An arginine on a loop, next to an aspartate and just ahead of a strand rich in hydrophobic side chains, marked one edge of the site studied here. The target was a T9SS type A sorting domain-containing protein from Chitinophagaceae, possibly a single domain of it, and the binder was an antibody Fv. All structures and binding outcomes below came from computational prediction, and none was measured experimentally.

Target sequence: MINEVLVNPDPFTNAFTLEINCNQNLHAIVRLINAEDRIVKLFSWYLLKGANITSIEDISSTVGGKCRLDVINQDGTLLHTIDVTQSN

Starting Fv sequences: VH: EVQLVESGGGVVQPGRSLRLSCAASGFTFSDSVMHWVRQAPGKGPEWVAVILLDNSNKHSADSVKGRFTISRDNSFNTLYLQMNSLGPEDTAVYYCARLLFPTRRDDDGGIRLFWGQGTLVTVSS VL: QSVLTQPPSVSGAPGQRVTISCTGSSSNIGAGWRVHWYQQLPGRAPKLLIFDNNKRASGVPDRFSGSKSGTSASLAITGLQTEDEAYYYCQSYGDTFETLVFGGGTKVTVL

Here is the predicted structure of the unmutated complex.
């Protein structure tokens, strides 16, 4: 389903490029949780087979640290989770 | 305990406005997608509007577009529905609802709603 | 008009099985969105009965069951009892989680 999830840059300051490589078309829900355990980005994305690329911008945090990026499918299954780091 | 308490319903004349409130407690409100849903007498529920994490990401059903505005105050854990130009077709019980997402891979629940108990709006001359 | 289609009514005698269909389309149930069912007693708010297609909410007897196939879902009540007389609604999502879709409701009558 999900072959690969890439974030650039990592660490990031307030934005990054998100790439999701998948082997089939699927409805995804992307969730970004900051180092304070707060959800700061949440959106739906219809992924096409192959590479899918978008920008995640305006990511605010009062502290830097480890963030979590989740990819959830439309039936609520958590397909993929990666840690990404936010610079102070 | 998770609670959603709607208020602001009542009897109003056609053409008037009304503002509904939904007080949230027992969860992190600012992390939650929120909906308004209404149910007219003798009918099934109808989706009214959604708001994501802030006031910049929201939209409403075609039946209320331009007349109803969903909004939120994350400082006061409160969801709102501003209803303008009300007509008899807007008579319904109005519910706020929190959309729940799974937190971990071992979460046995999917994407689902948690509902309040509703507030009645009657539009009548 | 409701987005999901349910029969307006079904009936059965005590002890019998009844089923309620919920027909959607390729843009909701057929796209893989899960189906939830609510029971609504007269004068009461809807109460969650089945979630995620086939999981019973807390306190719901095992004579209630749900299923989903293709663009449709079904609620079954076995061992029908007089207290099961109520309205039943299905619910799913539209193109994304940002749009809720509902059935028009089915009245279950116990004969």
């Amino acid at each position: 389903m999900i072959n690969e999830v890439l974030v650039n840059p990592d660490p990031f300051t307030n934005a990054f490029t998100l790439e999701i490589n998948c082997n089939q078309n699927l409805h995804a829900i992307v969730r970004l949780i900051n180092a304070e355990d707060r959800i700061v980005k949440l959106f739906s994305w219809y992924l096409l087979k192959g590479a899918n690329i978008t920008s995640i911008e305006d990511i605010s945090s009062t502290v830097g640290g480890k963030c979590r990026l989740d990819v959830i499918n439309q039936d609520g299954t958590l397909l993929h989770t990666i840690d990404v780091t936010q610079s102070n | 305990e998770v609670q959603l308490v709607e208020s602001g319903g009542g009897v109003v004349q056609p053409g008037r406005s009304l503002r509904l409130s939904c007080a949230a407690s027992g969860f992190t409100f600012s992390d939650s997608v929120m909906h308004w849903v209404r149910q007219a007498p003798g009918k099934g529920p109808e989706w009214v509007a959604v708001i994501l994490l802030d006031n910049s990401n929201k939209h409403s059903a075609d039946s209320v577009k331009g007349r109803f505005t969903i909004s939120r105050d994350n400082s006061f854990n409160t969801l709102y529905l501003q209803m303008n130009s009300l007509g008899p077709e807007d008579t319904a019980v109005y519910y706020c609802a929190r959309l729940l997402f799974p937190t971990r891979r071992d979460d046995d629940g999917g994407i689902r709603l948690f509902w309040g108990q509703g507030t009645l709006v009657t539009v009548s001359s | 008009q409701s987005v999901l289609t349910q029969p307006p009514s079904v009936s059965g005698a005590p002890g019998q099985r009844v089923t309620i269909s919920c027909t959607g389309s390729s843009s909701n149930i057929g796209a893989g969105w899960r189906v939830h069912w609510y029971q609504q007693l007269p004068g009461r708010a809807p109460k969650l009965l089945i979630f995620d297609n086939n999981k019973r909410a807390s306190g719901v007897p095992d004579r209630f069951s749900g299923s989903k196939s293709g663009t449709s879902a079904s609620l079954a009540i076995t061992g029908l009892q007089t207290e099961d007389e109520a309205y039943y609604y299905c619910q799913s999502y539209g193109d994304t989680f940002e749009t809720l879709v509902f059935g028009g409701g089915t009245k279950v009558t116990v004969l």

Residues were numbered sequentially along each chain, not by an antibody numbering scheme. In the starting model, heavy-chain S30 and D31 engaged target R38, while heavy-chain L53 and F101 and light-chain F97 gathered around target L42. Heavy-chain CDR-H3 also reached target R31, G76 and L78, and light-chain CDR-L1 met target Q74 and D75. Each candidate was built from, and compared with, the best design up to that point, called the reference.

The first candidate combined heavy-chain L53F in CDR-H2 with G110M in CDR-H3 and was predicted to be deleterious. L53 had rested against target I39 and L42, and G110 had only grazed target D75 and G76. The altered Fv could not be placed reliably on the target. Both changes added bulk, so crowding at either position was a possible cause.

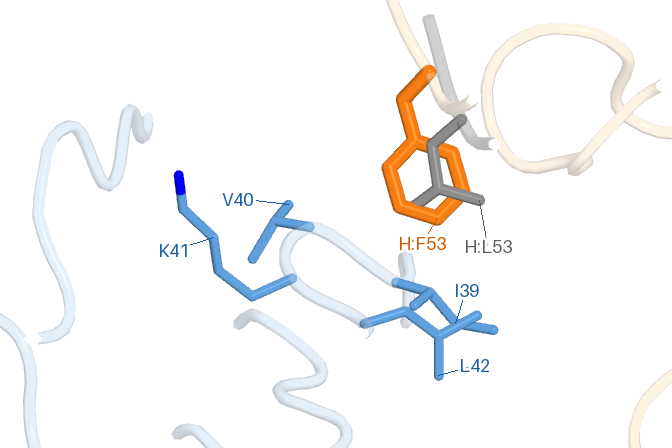
Heavy-chain L53F beside target I39, V40, K41 and L42, with the old side chain in gray, the new one in orange and target residues in blue. Here and below, any dashes link polar atoms that lie close in one sampled model; the text counts only contacts that most of the models share.

Heavy-chain S30K and R105D, together with light-chain G32S and D95E, gave a predicted loss. A hydrogen bond from S30 to target R38 was replaced by a lysine lying against that arginine, where the two positive charges may have repelled. D105 lost the hydrogen bonds that R105 had made to the backbone of target L78 and L79. The light-chain positions remained marginal, and no change could be blamed individually.

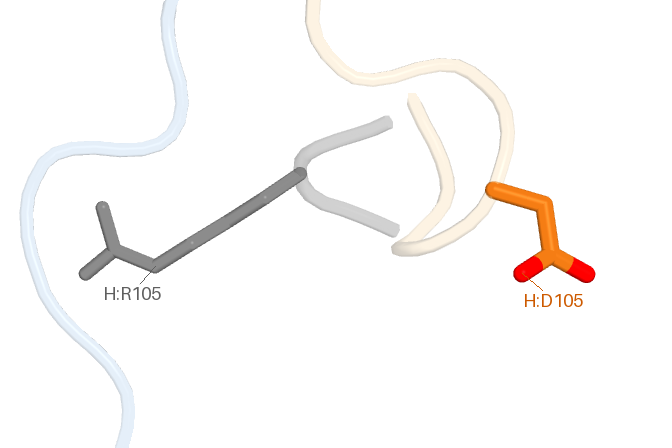
Heavy-chain R105D, with the old binder superposed on the new pose and no target residue near enough to draw.

Heavy-chain R105E alone was predicted to be neutral. The glutamate gave up the same backbone hydrogen bonds but lay against target L78. Because even charge reversal was tolerated, this CDR-H3 position appeared to need neither the arginine nor its hydrogen bonds, at least when contact with the leucine took their place.

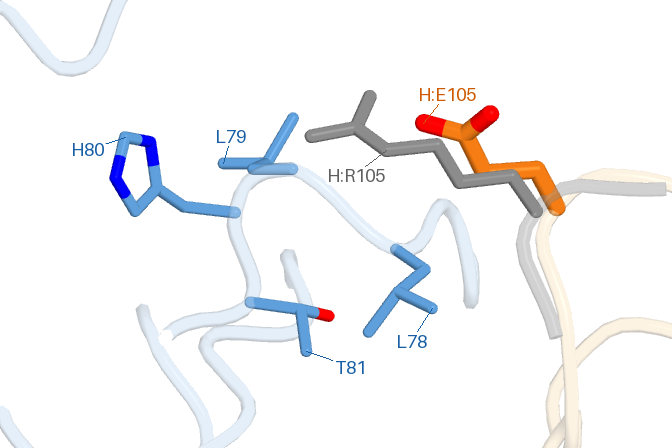
Heavy-chain R105E with target L78, L79, H80 and T81.

Heavy-chain T28W, in CDR-H1, came out ahead in the prediction. The threonine had scarcely reached target R38, whereas the tryptophan packed against it. A broad aromatic ring suits arginine, since it can cover the aliphatic stem or interact with the flat cationic head, and this probably explained the gain. The candidate became the reference.

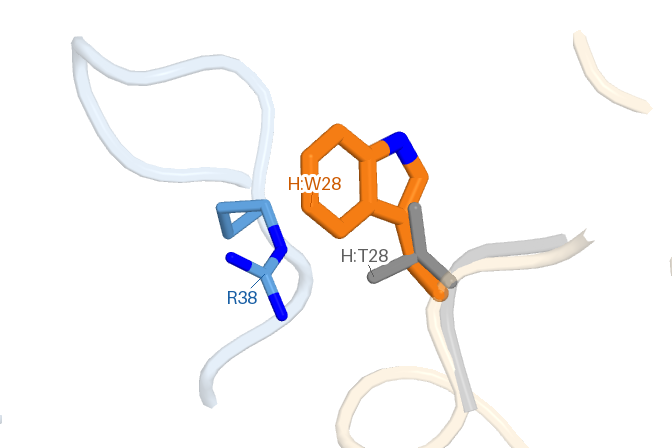
Heavy-chain T28W next to target R38.

The combination of heavy-chain T103Y and R104A with light-chain T96S was predicted to be neutral. Y103 kept the backbone hydrogen bond to target R68, added another to target R31, hydrogen-bonded to target D37 and leaned on R68. Position 104 stayed at the fringe of target L78, while light-chain S96 lost most of the threonine's contact with target S44. The added contacts brought no net benefit, and the set was not kept.

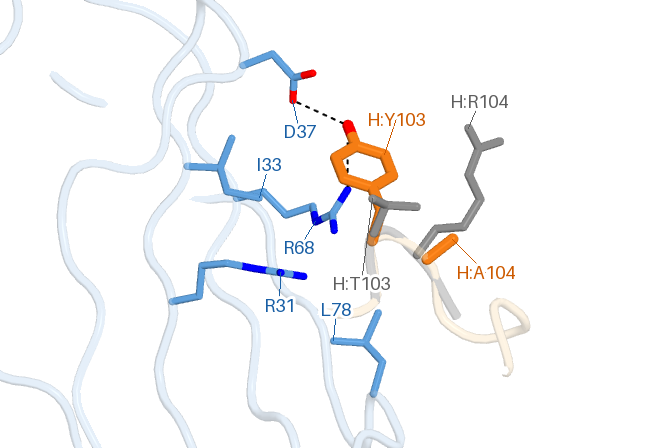
Heavy-chain T103Y and R104A among target R31, I33, D37, R68 and L78.

Heavy-chain L53M, F101I and T103S with light-chain F97Y produced a large predicted loss. L53 had spanned target I39 to L42, but methionine touched only L42. I101 kept target L42 and lost I29, and S103 no longer bonded to target R68. Light-chain Y97 preserved the packing on target I29 and L42. Hydrogen bonds from heavy-chain R105 to target L79 and from light-chain R34 to the target D75 backbone also disappeared. Thinner coverage of the hydrophobic patch was a plausible contributor.

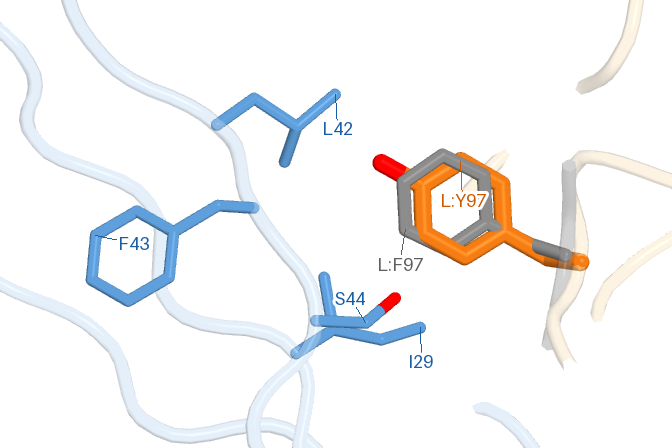
Light-chain F97Y with target I29, L42, F43 and S44.

Heavy-chain T103Y, R104A and R105P were together predicted to be beneficial. Y103 again hydrogen-bonded to target D37 and retained the backbone bond to target R68, and A104 remained peripheral. P105 exchanged a hydrogen bond to the target L79 backbone for packing on L78, a natural partner for its nonpolar ring, and may also have stiffened the loop. Unlike the earlier neutral set, this one included the proline and retained light-chain T96, so the proline could not take sole credit. All three changes entered the reference.

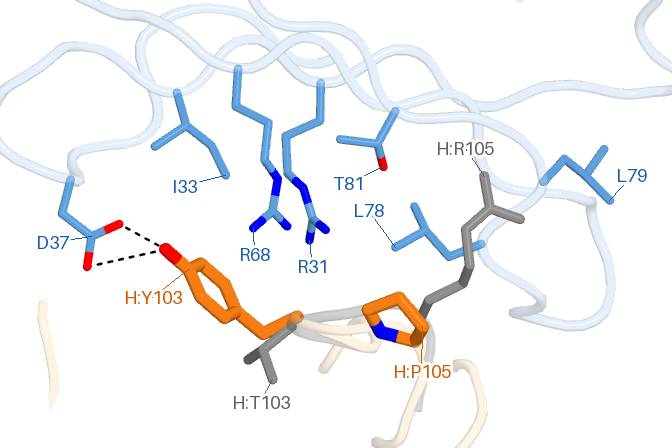
Heavy-chain T103Y and R105P with target R31, D37, R68, L78 and L79.

A candidate carrying heavy-chain P102G, Y103K, G110K and I111P came out behind in the prediction. G102 kept the backbone hydrogen bond to target R31 but no longer covered target G76, from which P111 also withdrew. K103 bonded to the backbone of target D37, touched I39 and kept the link to R68, while K110 made little contact. Heavy-chain P105 lost its hold on target L78, suggesting that packing had loosened along CDR-H3 although hydrogen bonding survived.

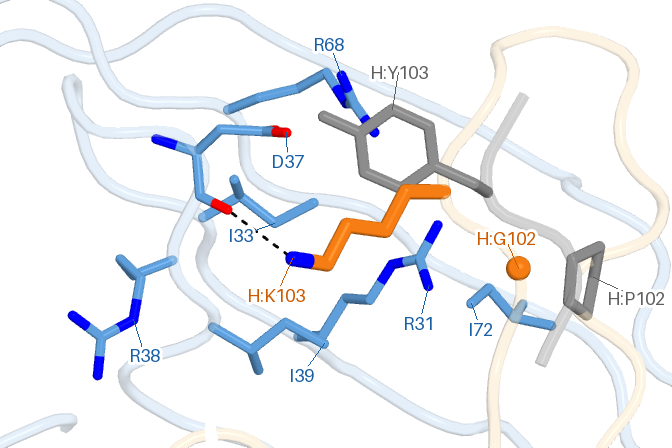
Heavy-chain Y103K and P102G near target R31, D37, I39, R68 and I72.

Heavy-chain S32N and G109N with light-chain T96S left predicted binding about unchanged. Neither heavy-chain position had a stable target contact before or after, and S96 again drew back from target S44. Elsewhere, light-chain E98 gained a hydrogen bond to target S44, light-chain W33 met target H27, and the heavy-chain Y103 backbone bonded to target R31. The reference was retained.

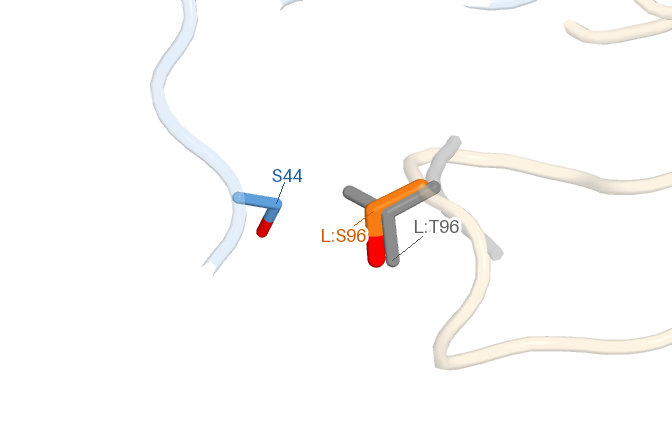
Light-chain T96S beside target S44.

Heavy-chain P102G, Y103F and I111Y with light-chain F97L were predicted to be strongly deleterious. No dependable pose emerged, so only the former contacts could guide interpretation. The changes removed the proline ring over target G76, the hydroxyl available to target D37, and the aromatic ring on target I29, L42 and S44, while enlarging the other residue against G76. Any of these might have mattered.

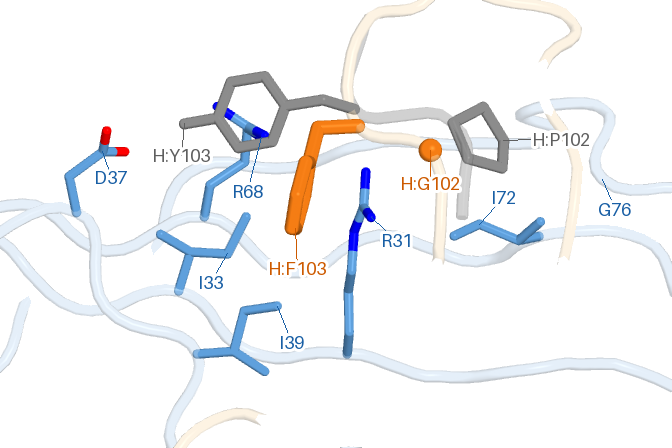
Heavy-chain Y103F and P102G with target R31, D37, I39, R68, I72 and G76.

Heavy-chain S32N, L99N and G109N with light-chain T96S gave a predicted gain. None of the asparagines contacted the target steadily, and S96 only brushed target S44. Light-chain W33 and E98 again picked up target H27 and S44, but they had done so in the neutral candidate lacking only L99N. That comparison pointed to L99N in this background, although the contacts did not explain its effect; an influence on the shape of CDR-H3 was conceivable. All four changes were carried forward.

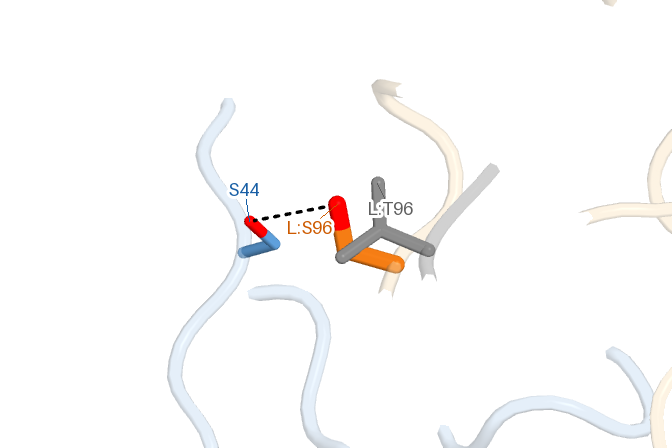
Light-chain T96S and target S44.

Heavy-chain F101R, on its own, caused a large predicted loss. The phenylalanine had packed on target I29 and L42, whereas the arginine found no lasting partner. These aliphatic side chains offered nothing to compensate a charge, implying that this CDR-H3 position needed a hydrophobic residue.

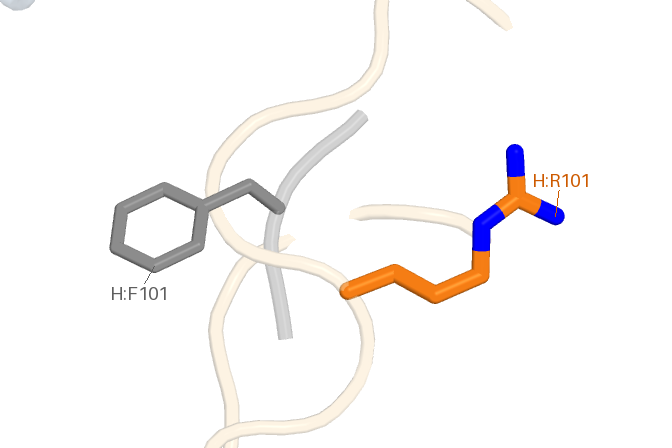
Heavy-chain F101R, with the old binder overlaid on the new pose and no target residue within drawing distance.

Heavy-chain S30G, D31E and N109T with light-chain F97R came out far behind in the prediction, and the binding geometry was left uncertain. S30 had hydrogen-bonded to target R38, and D31 had formed a salt bridge with it while bonding to the target I39 backbone, an arrangement that a longer glutamate might not reproduce. N109 had lacked steady contacts. Light-chain F97R introduced charge where a ring had covered target I29, L42, F43 and S44, another possible cause.

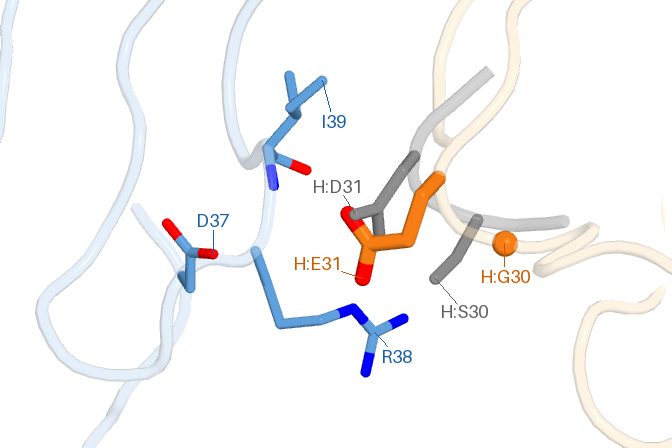
Heavy-chain D31E and S30G, superposed on the earlier design's pose, with target D37, R38 and I39.

Heavy-chain L52I and I111V with light-chain S96P were predicted to be highly deleterious. L52 had lain against target F43, I111 against target G76, and S96 at the edge of target S44. No trustworthy complex was obtained. The heavy-chain changes were chemically mild but altered branching or reach, and proline may have distorted CDR-L3 beside light-chain F97; these possibilities could not be separated.

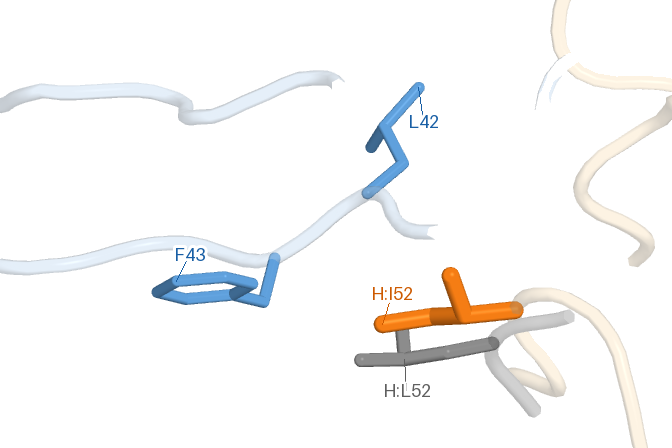
Heavy-chain L52I, placed on the earlier design's pose, with target L42 and F43.

The pair heavy-chain L53I and F101L was predicted to be beneficial. I53 covered target I39, V40, K41 and L42 as leucine had, and L101 kept the packing on target I29 and L42, while light-chain F97 lost contact with target F43. The contacts thus did not account for the gain, though a closer fit of the aliphatic side chains was possible. Both changes joined the reference.

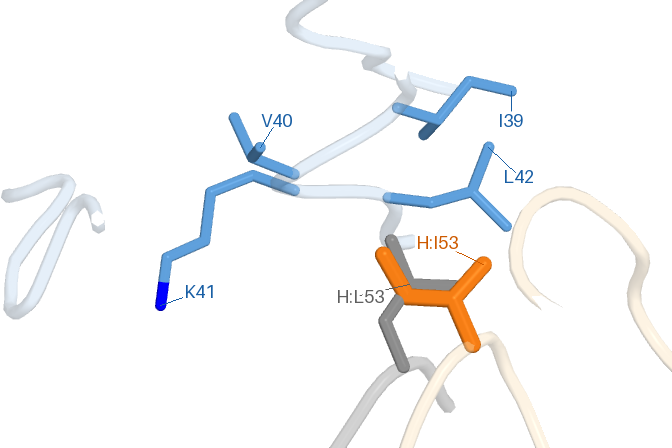
Heavy-chain L53I along target I39, V40, K41 and L42.

Heavy-chain D31F and G110S with light-chain A31L led to a large predicted loss, with no credible placement on the target. Phenylalanine could provide neither the salt bridge to target R38 nor the side-chain acceptor that D31 had offered the target I39 backbone. Added bulk was also suspect, since heavy-chain G110 had skimmed target G76 and the light-chain A31 backbone had bonded to target Q74.

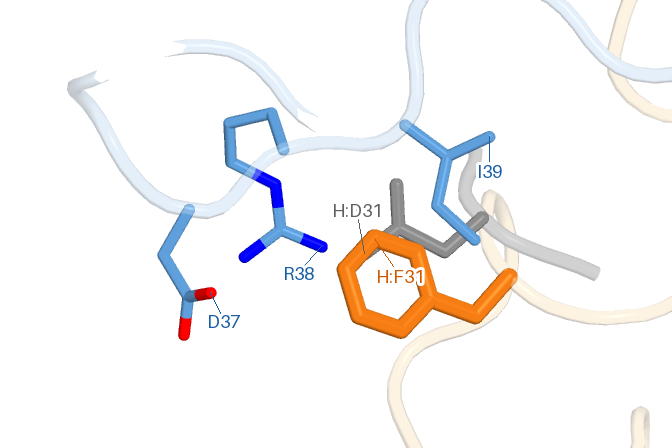
Heavy-chain D31F, overlaid on the earlier design's pose, with target D37, R38 and I39.

Heavy-chain P102A and Y103H fell far behind in the prediction. Both residues kept their backbone hydrogen bonds to target R31, but A102 lost the proline's packing on target I72 and G76, and H103 touched target I39 instead of bonding to D37 and R68. Heavy-chain L101 shifted from target L42 to I72, suggesting that the changes had displaced this part of the loop.

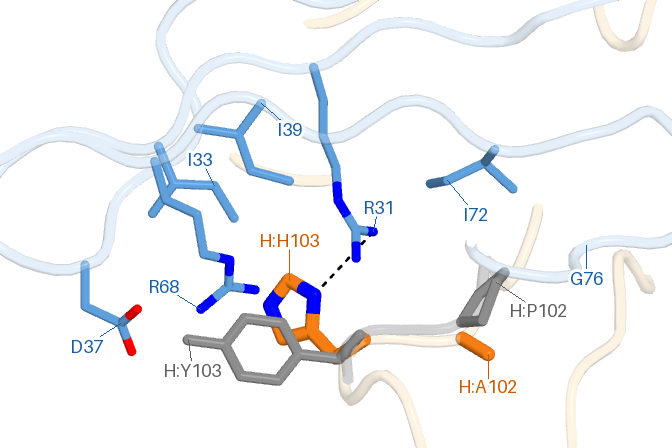
Heavy-chain Y103H and P102A amid target R31, D37, I39, R68, I72 and G76.

The best design overall was the reference established by heavy-chain L53I and F101L. It also carried heavy-chain T28W, S32N, L99N, T103Y, R104A, R105P and G109N and light-chain T96S. It came out far ahead of the starting Fv in the prediction, with a confidently modelled interface.

Final Fv sequences: VH: EVQLVESGGGVVQPGRSLRLSCAASGFWFSDNVMHWVRQAPGKGPEWVAVILIDNSNKHSADSVKGRFTISRDNSFNTLYLQMNSLGPEDTAVYYCARNLLPYAPDDDNGIRLFWGQGTLVTVSS VL: QSVLTQPPSVSGAPGQRVTISCTGSSSNIGAGWRVHWYQQLPGRAPKLLIFDNNKRASGVPDRFSGSKSGTSASLAITGLQTEDEAYYYCQSYGDSFETLVFGGGTKVTVL

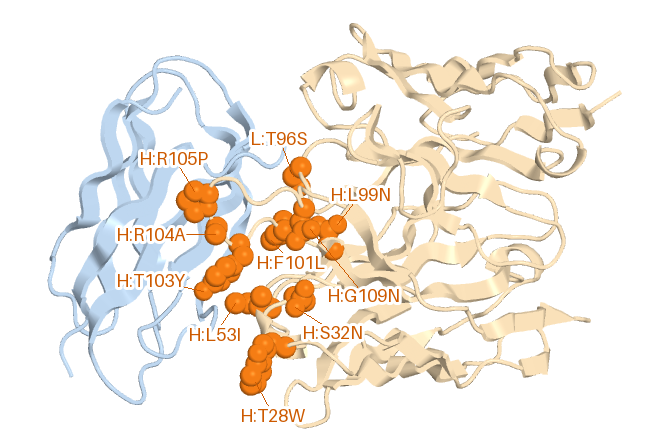
The whole final complex, with the target in pale blue, the binder in pale orange and side chains differing from the start as orange spheres.

Taken together, the predictions favored hydrophobic coverage of target I29 and the I39 to L42 stretch, supplied by heavy-chain I53 and L101 and light-chain F97. At target R38 they favored an aromatic partner, heavy-chain W28, alongside the short acidic heavy-chain D31. In CDR-H3, the preferred arrangement had P102 against target I72 and G76, Y103 bonding to target R31, D37 and R68, P105 on target L78 and I111 on target G76, with asparagine at position 99 apparently helping indirectly. Light-chain A31, W33 and R34 held target Q74 and D75, and light-chain E98 bonded to target S44.

The clearest thing to avoid was arginine at heavy-chain 101, facing the hydrophobic patch. The predictions also disfavored candidates that put lysine beside target R38, added bulk at heavy-chain 110, or replaced heavy-chain D31, heavy-chain P102, heavy-chain I111 or light-chain F97, although those changes were only ever tested in combination with others.